Client: The target is Peptidase C1A papain C-terminal domain-containing protein.

Target sequence: MMLERMNPAALQSAVTEAGESWVPGTTSVSELSDSEKRLRLGAVPPAGAPTLEEREATAAANRESAAVTAATAPASYDLRDVGGRNFVSPVVDQGGCGSCVAFGSAATVEGTFRRQRNDANLAVDFSEAHLFYCIARAQGRNCSNGWWCDKGLDAFKTDGVVDEACYPYTAGDQNCSNRCSNWQSRLTRISNWHSINSVQAMKEWISTRGPLSCAFTVYNDFFSYRSGVYRHVSGAVAGGHCVSCVGYNDAGGYWICKNSWGRGWGDEGFFNIAYGQCGIDAEMWAVDGIVETGWLNGRKVLGLWGNDQDRNAWAYIDGGIGWRRIAFDNDTILACLLTDLSSAKLTKSPVNIYQEGGIIKQVYVF

Starting minibinder sequence: SFAELMEELIEIAETGEASPERIRELLEELEGYDIEEIVEYIRFYFGLDTGDKNTEEQLARAFIEAVKELIN

Predicted structure:
């Protein structure tokens, strides 16, 4: 069914008549053709997963309990403003390609990384082009048939993803060989991901860990969203869409989500959506943590620990790093690294540490 | 919140700067949480991927003991 262009005044009337207060209007995507609107989506449930309709039914069935404040979470939380700090990465634009899963996944990992390091200024920007044109493409996915949220996070876990500069995003199916020549040395991985099916657990995660990847049904009125708490009031189904949930507000009964349609849509590229709407909280996906590789410079060794298990030795590193395992390939490697780390701890000398997947591989003691 | 508690404890472990009274308050609050919750936060915060829950628990306990030593 073709998506018709919506009249802003008629849509405003429909919103008011439904008893809703969100503000529709002209946006960067509201005047797009049917096919161009569909290319702003791209979350397609795989065979055997709940359909978009089943997800909507699940979310609707839990709507009233979703408004109840979680016992172990605050009544509201916004990762854009945690004590004045913004942990959410900048809004970006997927353009005319059904790559939203790559954008929702990257945004979720970026926000999780900033939160994990407790550093709102951490320069992280992952390549949606690598995610979609390399990894999703190897799974038979493209701009026309999209992907699914858990697959995007699984790509971070199993393949790793390069930084944006290694493969800058442009919309449109393209060859994976466009990534930088040293791409293998620029990969970042996550340790794991998991799904969350409880609204209480979603709020606990957002308020303690980071954003959540999520999918929902987009109706044609959503392309005209500018501000307020969205509830679907008119227009046909356009498809499934993947975004990053970055907050919630129990008093207003809504989730706060980061979209990938640029800043000319919605509230500076963000939207608020009522609990239980469009299947958004039927299930969300969490990033358990980022596995870091690279140099840690000018650090202090604050602690050393080991036990009677073979080659089970660890160093506690300052600067928000914490425990890192010392390389355990053989006794000689462990002994050499441990000797340098022990000397640095005893003398309080700064070190440069090279970690690979969280394992200390090189130590330079100053 | 639990995150704020853990962040303060981590900062204290790194700086050594807190009164014994504050450290005791934070450790008492921490007792209200399951060791499994503490371990999961430490895994997340430090990016641990050991596959060995016994080691992860022992590292979490070693961290707590290091904070306790600052009281003295």
């Amino acid at each position: 069914m073709m998506l018709e262009r919506m009249n802003p005044a008629a849509l405003q009337s429909a919103v008011t008549e439904a008893g809703e207060s969100w503000v529709p209007g002209t946006t960067s995507v509201s005047e797009l053709s049917d096919s161009e609107k569909r290319l702003r989506l791209g979350a397609v449930p795989p065979a055997g997963a709940p359909t978009l309709e089943e997800r909507e039914a699940t979310a609707a069935a839990n709507r009233e309990s979703a408004a109840v404040t979680a016992a172990t979470a605050p009544a509201s939380y916004d990762l854009r403003d945690v004590g004045g700090r913004n942990f959410v990465s900048p809004v970006v634009d997927q353009g005319g390609c059904g790559s939203c899963v790559a954008f929702g996944s990257a945004a979720t990992v970026e926000g999780t990384f900033r939160r994990q390091r407790n550093d709102a200024n951490l320069a992280v920007d992952f390549s949606e082009a690598h995610l979609f044109y390399c990894i999703a493409r190897a799974q038979g996915r493209n701009c026309s048939n999209g992907w699914w949220c858990d697959k995007g996070l699984d790509a971070f876990k199993t393949d790793g993803v390069v930084d944006e500069a290694c493969y800058p995003y442009t919309a449109g199916d393209q060859n994976c060989s466009n990534r930088c020549s040293n791409w293998q040395s620029r990969l970042t991985r996550i340790s794991n991901w998991h799904s969350i099916n409880s609204v209480q657990a979603m709020k606990e995660w957002i308020s303690t860990r980071g954003p959540l990847s999520c999918a929902f049904t987009v109706y044609n009125d959503f392309f005209s969203y500018r501000s307020g708490v969205y509830r679907h009031v008119s227009g046909a189904v356009a498809g499934g869409h993947c975004v990053s949930c970055v907050g919630y507000n129990d008093a207003g009964g809504y989730w706060i989500c980061k979209n990938s349609w640029g800043r000319g849509w919605g509230d500076e590229g963000f939207f608020n959506i009522a609990y239980g709407q469009c299947g958004i909280d039927a299930e969300m996906w969490a990033v358990d943590g980022i596995v870091e590789t690279g140099w840690l410079n000018g650090r202090k060794v604050l602690g050393l620990w080991g036990n009677d298990q073979d080659r089970n030795a660890w160093a506690y590193i300052d600067g928000g790093i914490g425990w890192r395992r010392i390389a355990f390939d053989n006794d000689t490697i462990l002994a050499c690294l441990l000797t340098d780390l022990s000397s640095a701890k005893l003398t309080k000398s700064p070190v440069n540490i090279y970690q690979e997947g969280g394992i200390i591989k090189q130590v330079y003691v100053f | 919140s639990f995150a704020e508690l853990m962040e303060e404890l981590i900062e204290i472990a790194e700086t050594g700067e807190a009164s014994p009274e504050r450290i005791r308050e934070l450790l008492e609050e921490l007792e209200g949480y399951d060791i499994e919750e503490i371990v999961e936060y430490i895994r997340f915060y430090f990016g641990l991927d050991t596959g060995d829950k016994n080691t992860e628990e022992q590292l979490a306990r070693a961290f707590i003991e290091a904070v306790k030593e600052l009281i003295n």

Consultant: All the structures and binding effects here come from computation rather than measurement.

Client: How does F44Y, in the binder's third helix, fare?

Consultant: It is a poorer predicted binder than the start, which remains the baseline. Phe44 rests against the target's Thr112, Gln116, Arg209 and Asp288, whereas the tyrosine candidate cannot be placed reliably. The site may have trouble accommodating the added hydroxyl.

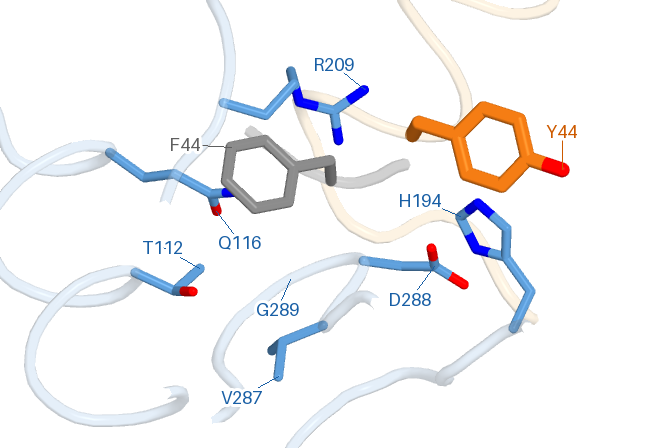
F44Y, with the old side chain gray, the new one orange, and target residues including Thr112, Gln116, Arg209 and Asp288 blue. Throughout, dashed lines are the polar contacts of just the one model drawn; the discussion ignores those that don't recur across predictions.

Client: What about A62E, in the fourth helix?

Consultant: That too gives a poorer predicted binder. Ala62 only grazes the target's Trp305 and Trp323, and with glutamate no dependable binding position emerges. A longer, charged side chain probably sits badly beside those rings.

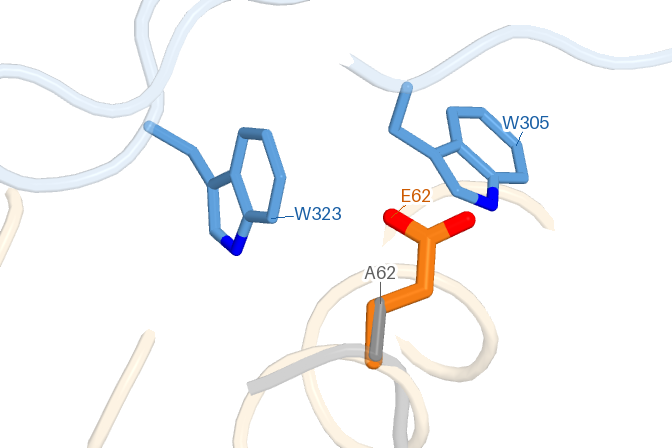
A62E laid onto the earlier design's pose, beside target Trp305 and Trp323.

Client: And E14H, in the first helix?

Consultant: The candidate is a poorer predicted binder. Glu14 touches the target's Leu302 and Asp318 and hydrogen-bonds to its backbone at Gly319 and Gly320. With histidine the binder's placement is uncertain, perhaps because the ring cannot replace a carboxylate's hold on that loop.

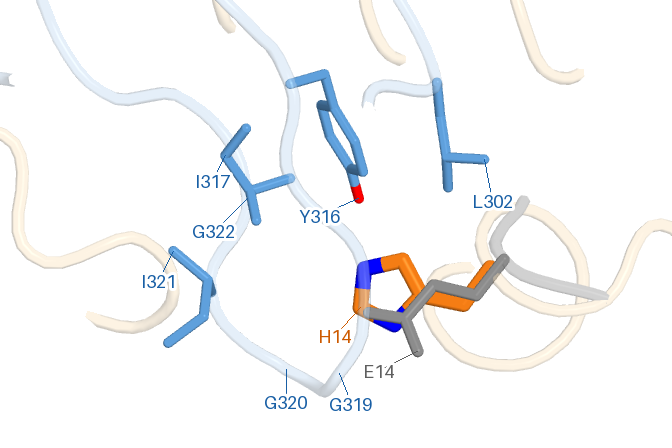
E14H overlaid on the earlier design's pose, near target Leu302, Gly319 and Gly320.

Client: What does Y45K do in the third helix?

Consultant: It makes a far better predicted binder and becomes the baseline. Tyr45 lies against the target's Gln116 and Gly320. Lys45 keeps the Gln116 contact and adds a hydrogen bond to its backbone, suggesting that a flexible donor suits this spot. Elsewhere, binder Glu7 trades a salt bridge with target Arg115 for a hydrogen bond to Asn118, and binder Tyr41 leaves target Arg209.

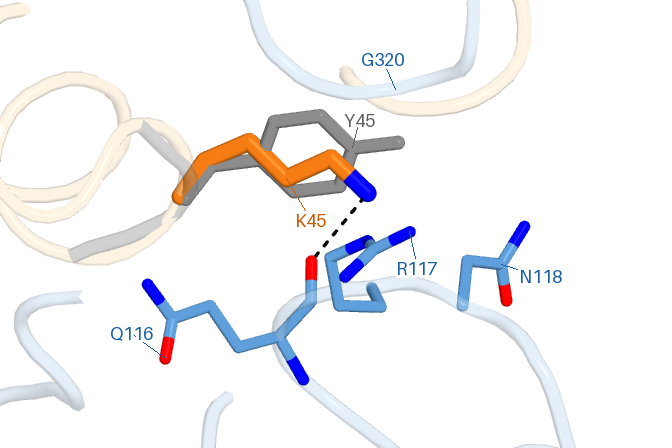
Y45K with target Gln116, Arg117, Asn118 and Gly320.

Client: How does L59V, in the fourth helix, compare?

Consultant: It is a far poorer predicted binder. Leu59 nestles among the target's Trp305, Trp314 and Trp323, with a backbone hydrogen bond to Trp323. Valine still touches those residues, but that bond disappears, the binder shifts, and its Glu14 loses hold of target Asp318, Gly319 and Gly320. Leucine's longer reach seems to help seat the whole binder.

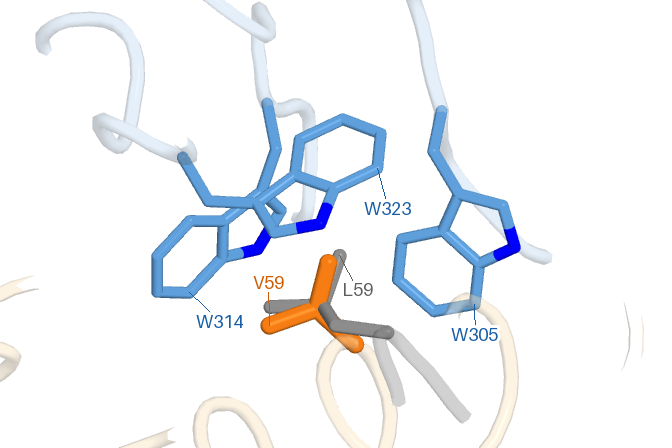
L59V among target Trp305, Trp314 and Trp323.

Client: And A66L, farther along that helix?

Consultant: The result is a better predicted binder, so A66L joins Y45K in the baseline. Ala66 has no consistent contact, while leucine reaches the target's Leu302 and Tyr316, probably extending the hydrophobic interface. Binder Ala62 also settles against target Trp305 and Trp323, although binder Glu7 and Phe46 lose their packing against target Asn118 and Ile321, respectively.

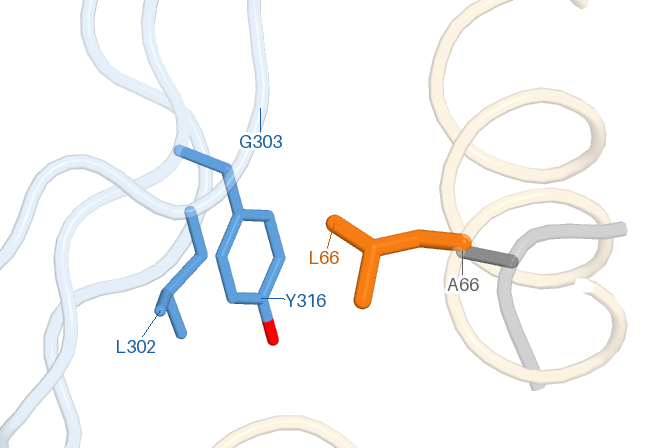
A66L beside target Leu302, Gly303 and Tyr316.

Client: What happens with F44W?

Consultant: Tryptophan makes a poorer predicted binder. It retains phenylalanine's contacts with the target's Thr112, Gln116 and Arg209, adds Arg115, Trp205 and Asp288, and forms a backbone hydrogen bond to Gln116. These contacts do not explain the decline, and they show that touching more of the target need not help.

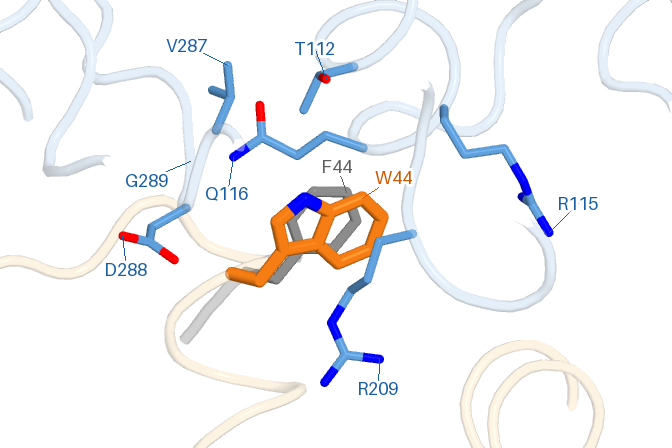
F44W amid target Thr112, Arg115, Gln116, Arg209 and Asp288.

Client: And F44P at the same position?

Consultant: That is a much poorer predicted binder. Of Phe44's target partners, proline keeps only Arg209, and binder Ala3 also comes away from target Thr208. Losing the aromatic surface is a likely cause, and proline may also strain the third helix, since it lacks the backbone NH used in helical hydrogen bonds.

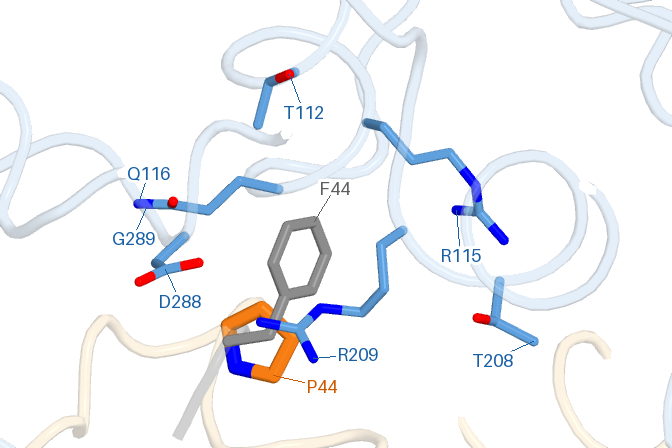
F44P with target Thr112, Gln116, Thr208 and Arg209.

Client: What does K45L give?

Consultant: A far poorer predicted binder, so Lys45 stays. Lysine's hydrogen bond to the target's Gln116 backbone is gone, and leucine merely brushes Arg115, Gln116, Gly320 and Ile321. Binder Glu7 regains its salt bridge with target Arg115 without rescuing the candidate. With tyrosine and leucine both trailing lysine, this position appears to favor a long, flexible, positively charged donor.

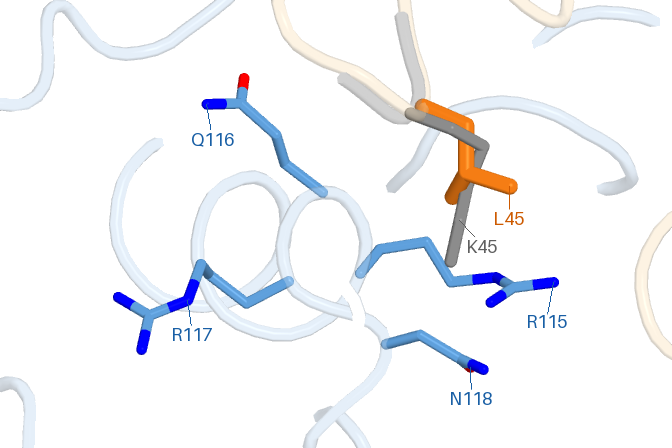
K45L next to target Arg115, Gln116, Arg117 and Asn118.

Client: How about F63V, in the fourth helix?

Consultant: This candidate is a much poorer predicted binder. Both side chains touch the target's Tyr316, but with valine the neighboring binder Ala62 loses contact with target Trp305. The smaller side chain probably fills the space less completely, and its branching near the backbone is less suited to a helix.

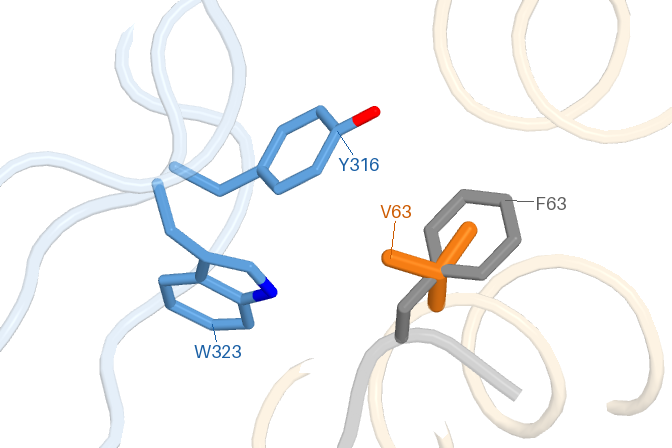
F63V near target Tyr316 and Trp323.

Client: Where does E40Y, in the third helix, come out?

Consultant: It is about equal to the baseline as a predicted binder and is not carried forward. Glu40 hardly reaches the target's Arg209, while tyrosine lies against it. That added contact appears to be worth little.

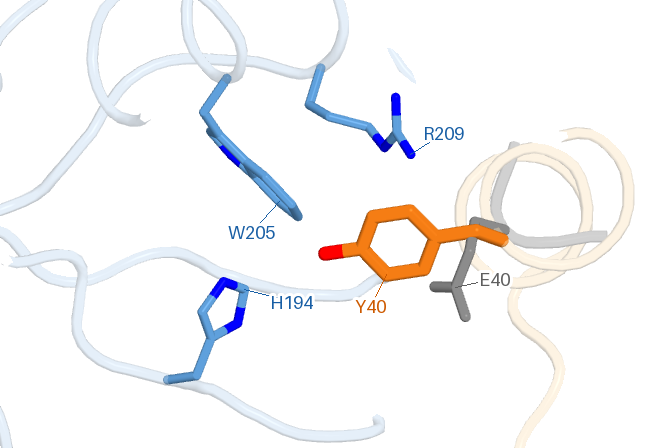
E40Y with target His194, Trp205 and Arg209.

Client: What is the effect of F44R?

Consultant: Arginine yields a far poorer predicted binder. It leaves phenylalanine's site at the target's Thr112, Gln116 and Arg209, instead forming a salt bridge with Asp288, a contact with His194 and a backbone hydrogen bond to Ser191. Meanwhile, binder Lys45 lets go of target Gln116, and binder Asp49 of target Ser191. The new polar interactions apparently cannot repay those losses.

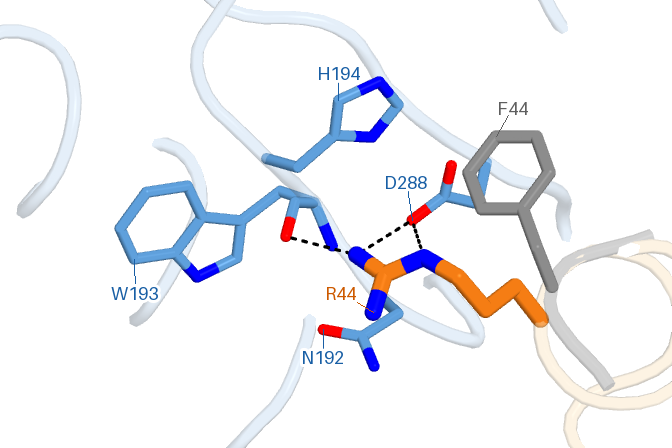
F44R with the old binder laid onto the new pose, near target His194 and Asp288.

Client: And E14M, back in the first helix?

Consultant: It is a poorer predicted binder. Methionine touches only the target's Gly319, giving up glutamate's contacts with Leu302 and Asp318 and its hydrogen bonds to the Gly319 and Gly320 backbone. Binder Asp49 gains a salt bridge with target Arg189, but the missing carboxylate at position 14 seems to matter more.

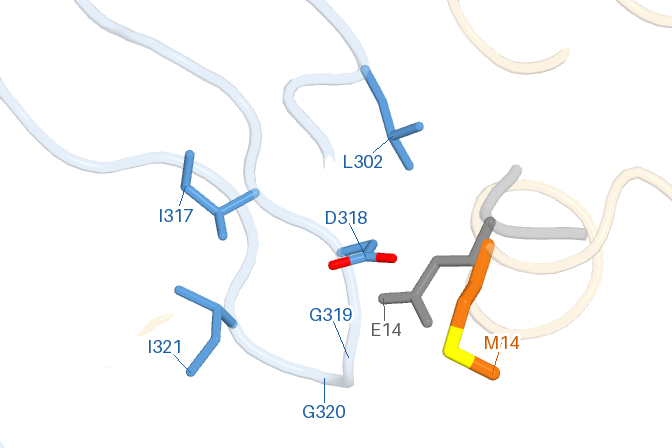
E14M beside target Leu302, Asp318, Gly319 and Gly320.

Client: How does Y41Q, in the third helix, do?

Consultant: Predicted binding is essentially unchanged, and the baseline keeps Tyr41. In this baseline the tyrosine leans on the target's Arg209, which glutamine only skims. Binder Glu7 gains a salt bridge with target Arg115, while binder Lys45 comes near that same positive charge and loses its packing against target Gln116. These changes may offset one another, or each may be minor.

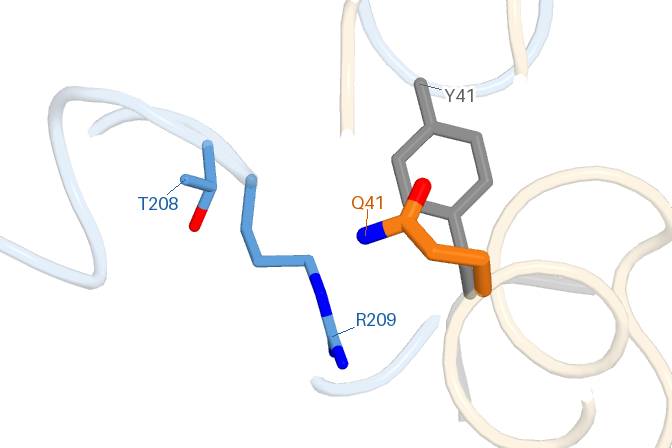
Y41Q next to target Thr208 and Arg209.

Client: What about E14D?

Consultant: Aspartate makes a better predicted binder and enters the baseline alongside Y45K and A66L. It preserves the contact with the target's Asp318 and the hydrogen bonds to the Gly319 and Gly320 backbone, though it no longer packs against Leu302 or Gly319. Given the histidine and methionine results, the carboxylate looks like the key feature, and a shorter side chain may present it with less flexibility to lose.

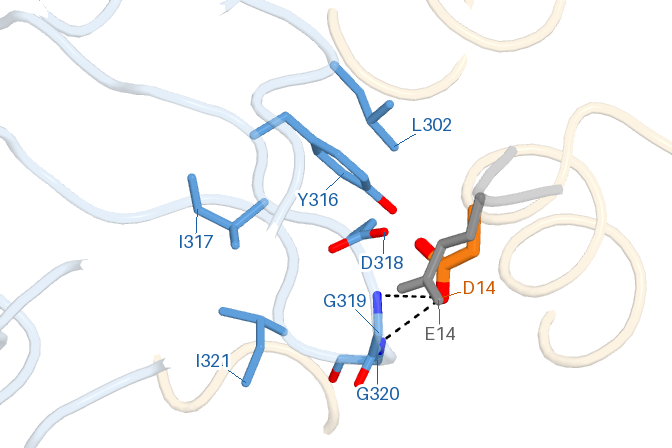
E14D with target Leu302, Asp318, Gly319 and Gly320.

Client: And I10W, a turn earlier in that helix?

Consultant: That mutation produces a far poorer predicted binder. Ile10 lightly touches the target's Tyr316, whereas tryptophan lies against Gly320. Binder Glu7 and Glu11 gain polar contacts with target Arg115 and Asn118, respectively, but binder Lys45 approaches the like charge of Arg115, and binder Tyr41 loses target Arg209. The bulky ring may disturb the fit around it.

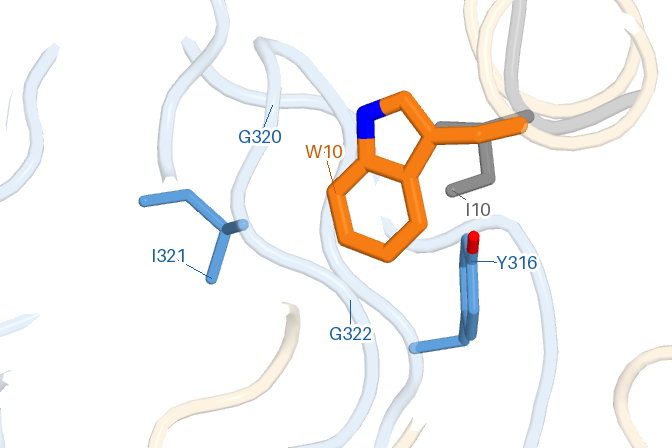
I10W near target Tyr316, Gly320, Ile321 and Gly322.

Client: Which candidate ranks highest overall?

Consultant: The one carrying E14D+Y45K+A66L, a far better predicted binder than the start, with a confidently modelled interface.

Its sequence: SFAELMEELIEIADTGEASPERIRELLEELEGYDIEEIVEYIRFKFGLDTGDKNTEEQLARAFIELVKELIN

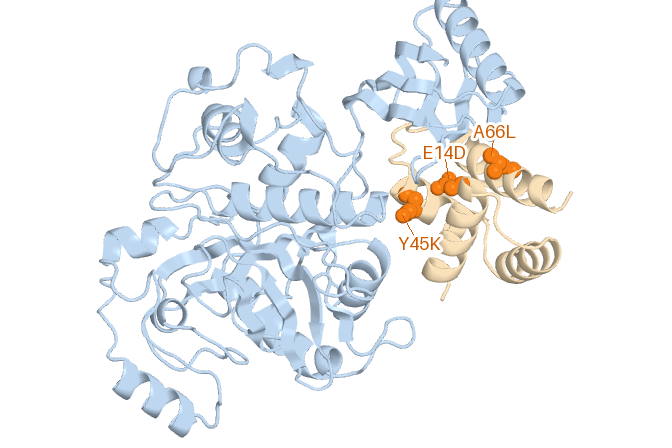
The whole final complex, with the target pale blue, the binder pale orange and the side chains of E14D+Y45K+A66L as orange spheres.

Client: So what does this target want from a binder?

Consultant: The predictions favor a broad hydrophobic face against the target strands bearing Leu302, Trp305, Trp314, Tyr316 and Trp323. The binder's fourth helix supplies it through leucine at 59 and 66, phenylalanine at 63 and a small alanine at 62. Binder Phe46, Leu48 and Thr55 also contact that surface, though no mutation here tests them.

Beside that face, the predictions favor side chains that hydrogen-bond to the target's backbone: a carboxylate at binder position 14, preferably aspartate, for Gly319 and Gly320, and lysine at 45 for Gln116. At binder position 44, phenylalanine suits the site formed by target Thr112, Gln116 and Arg209 better than tyrosine, tryptophan, proline or arginine. Binder positions 40 and 41 look more tolerant, on the evidence of one mutation each.

For predicted binding, the changes to avoid in the binder are shrinking 59 or 63 to valine, putting glutamate at 62 or tryptophan at 10, replacing Phe44, and giving up the carboxylate at 14 or the lysine at 45.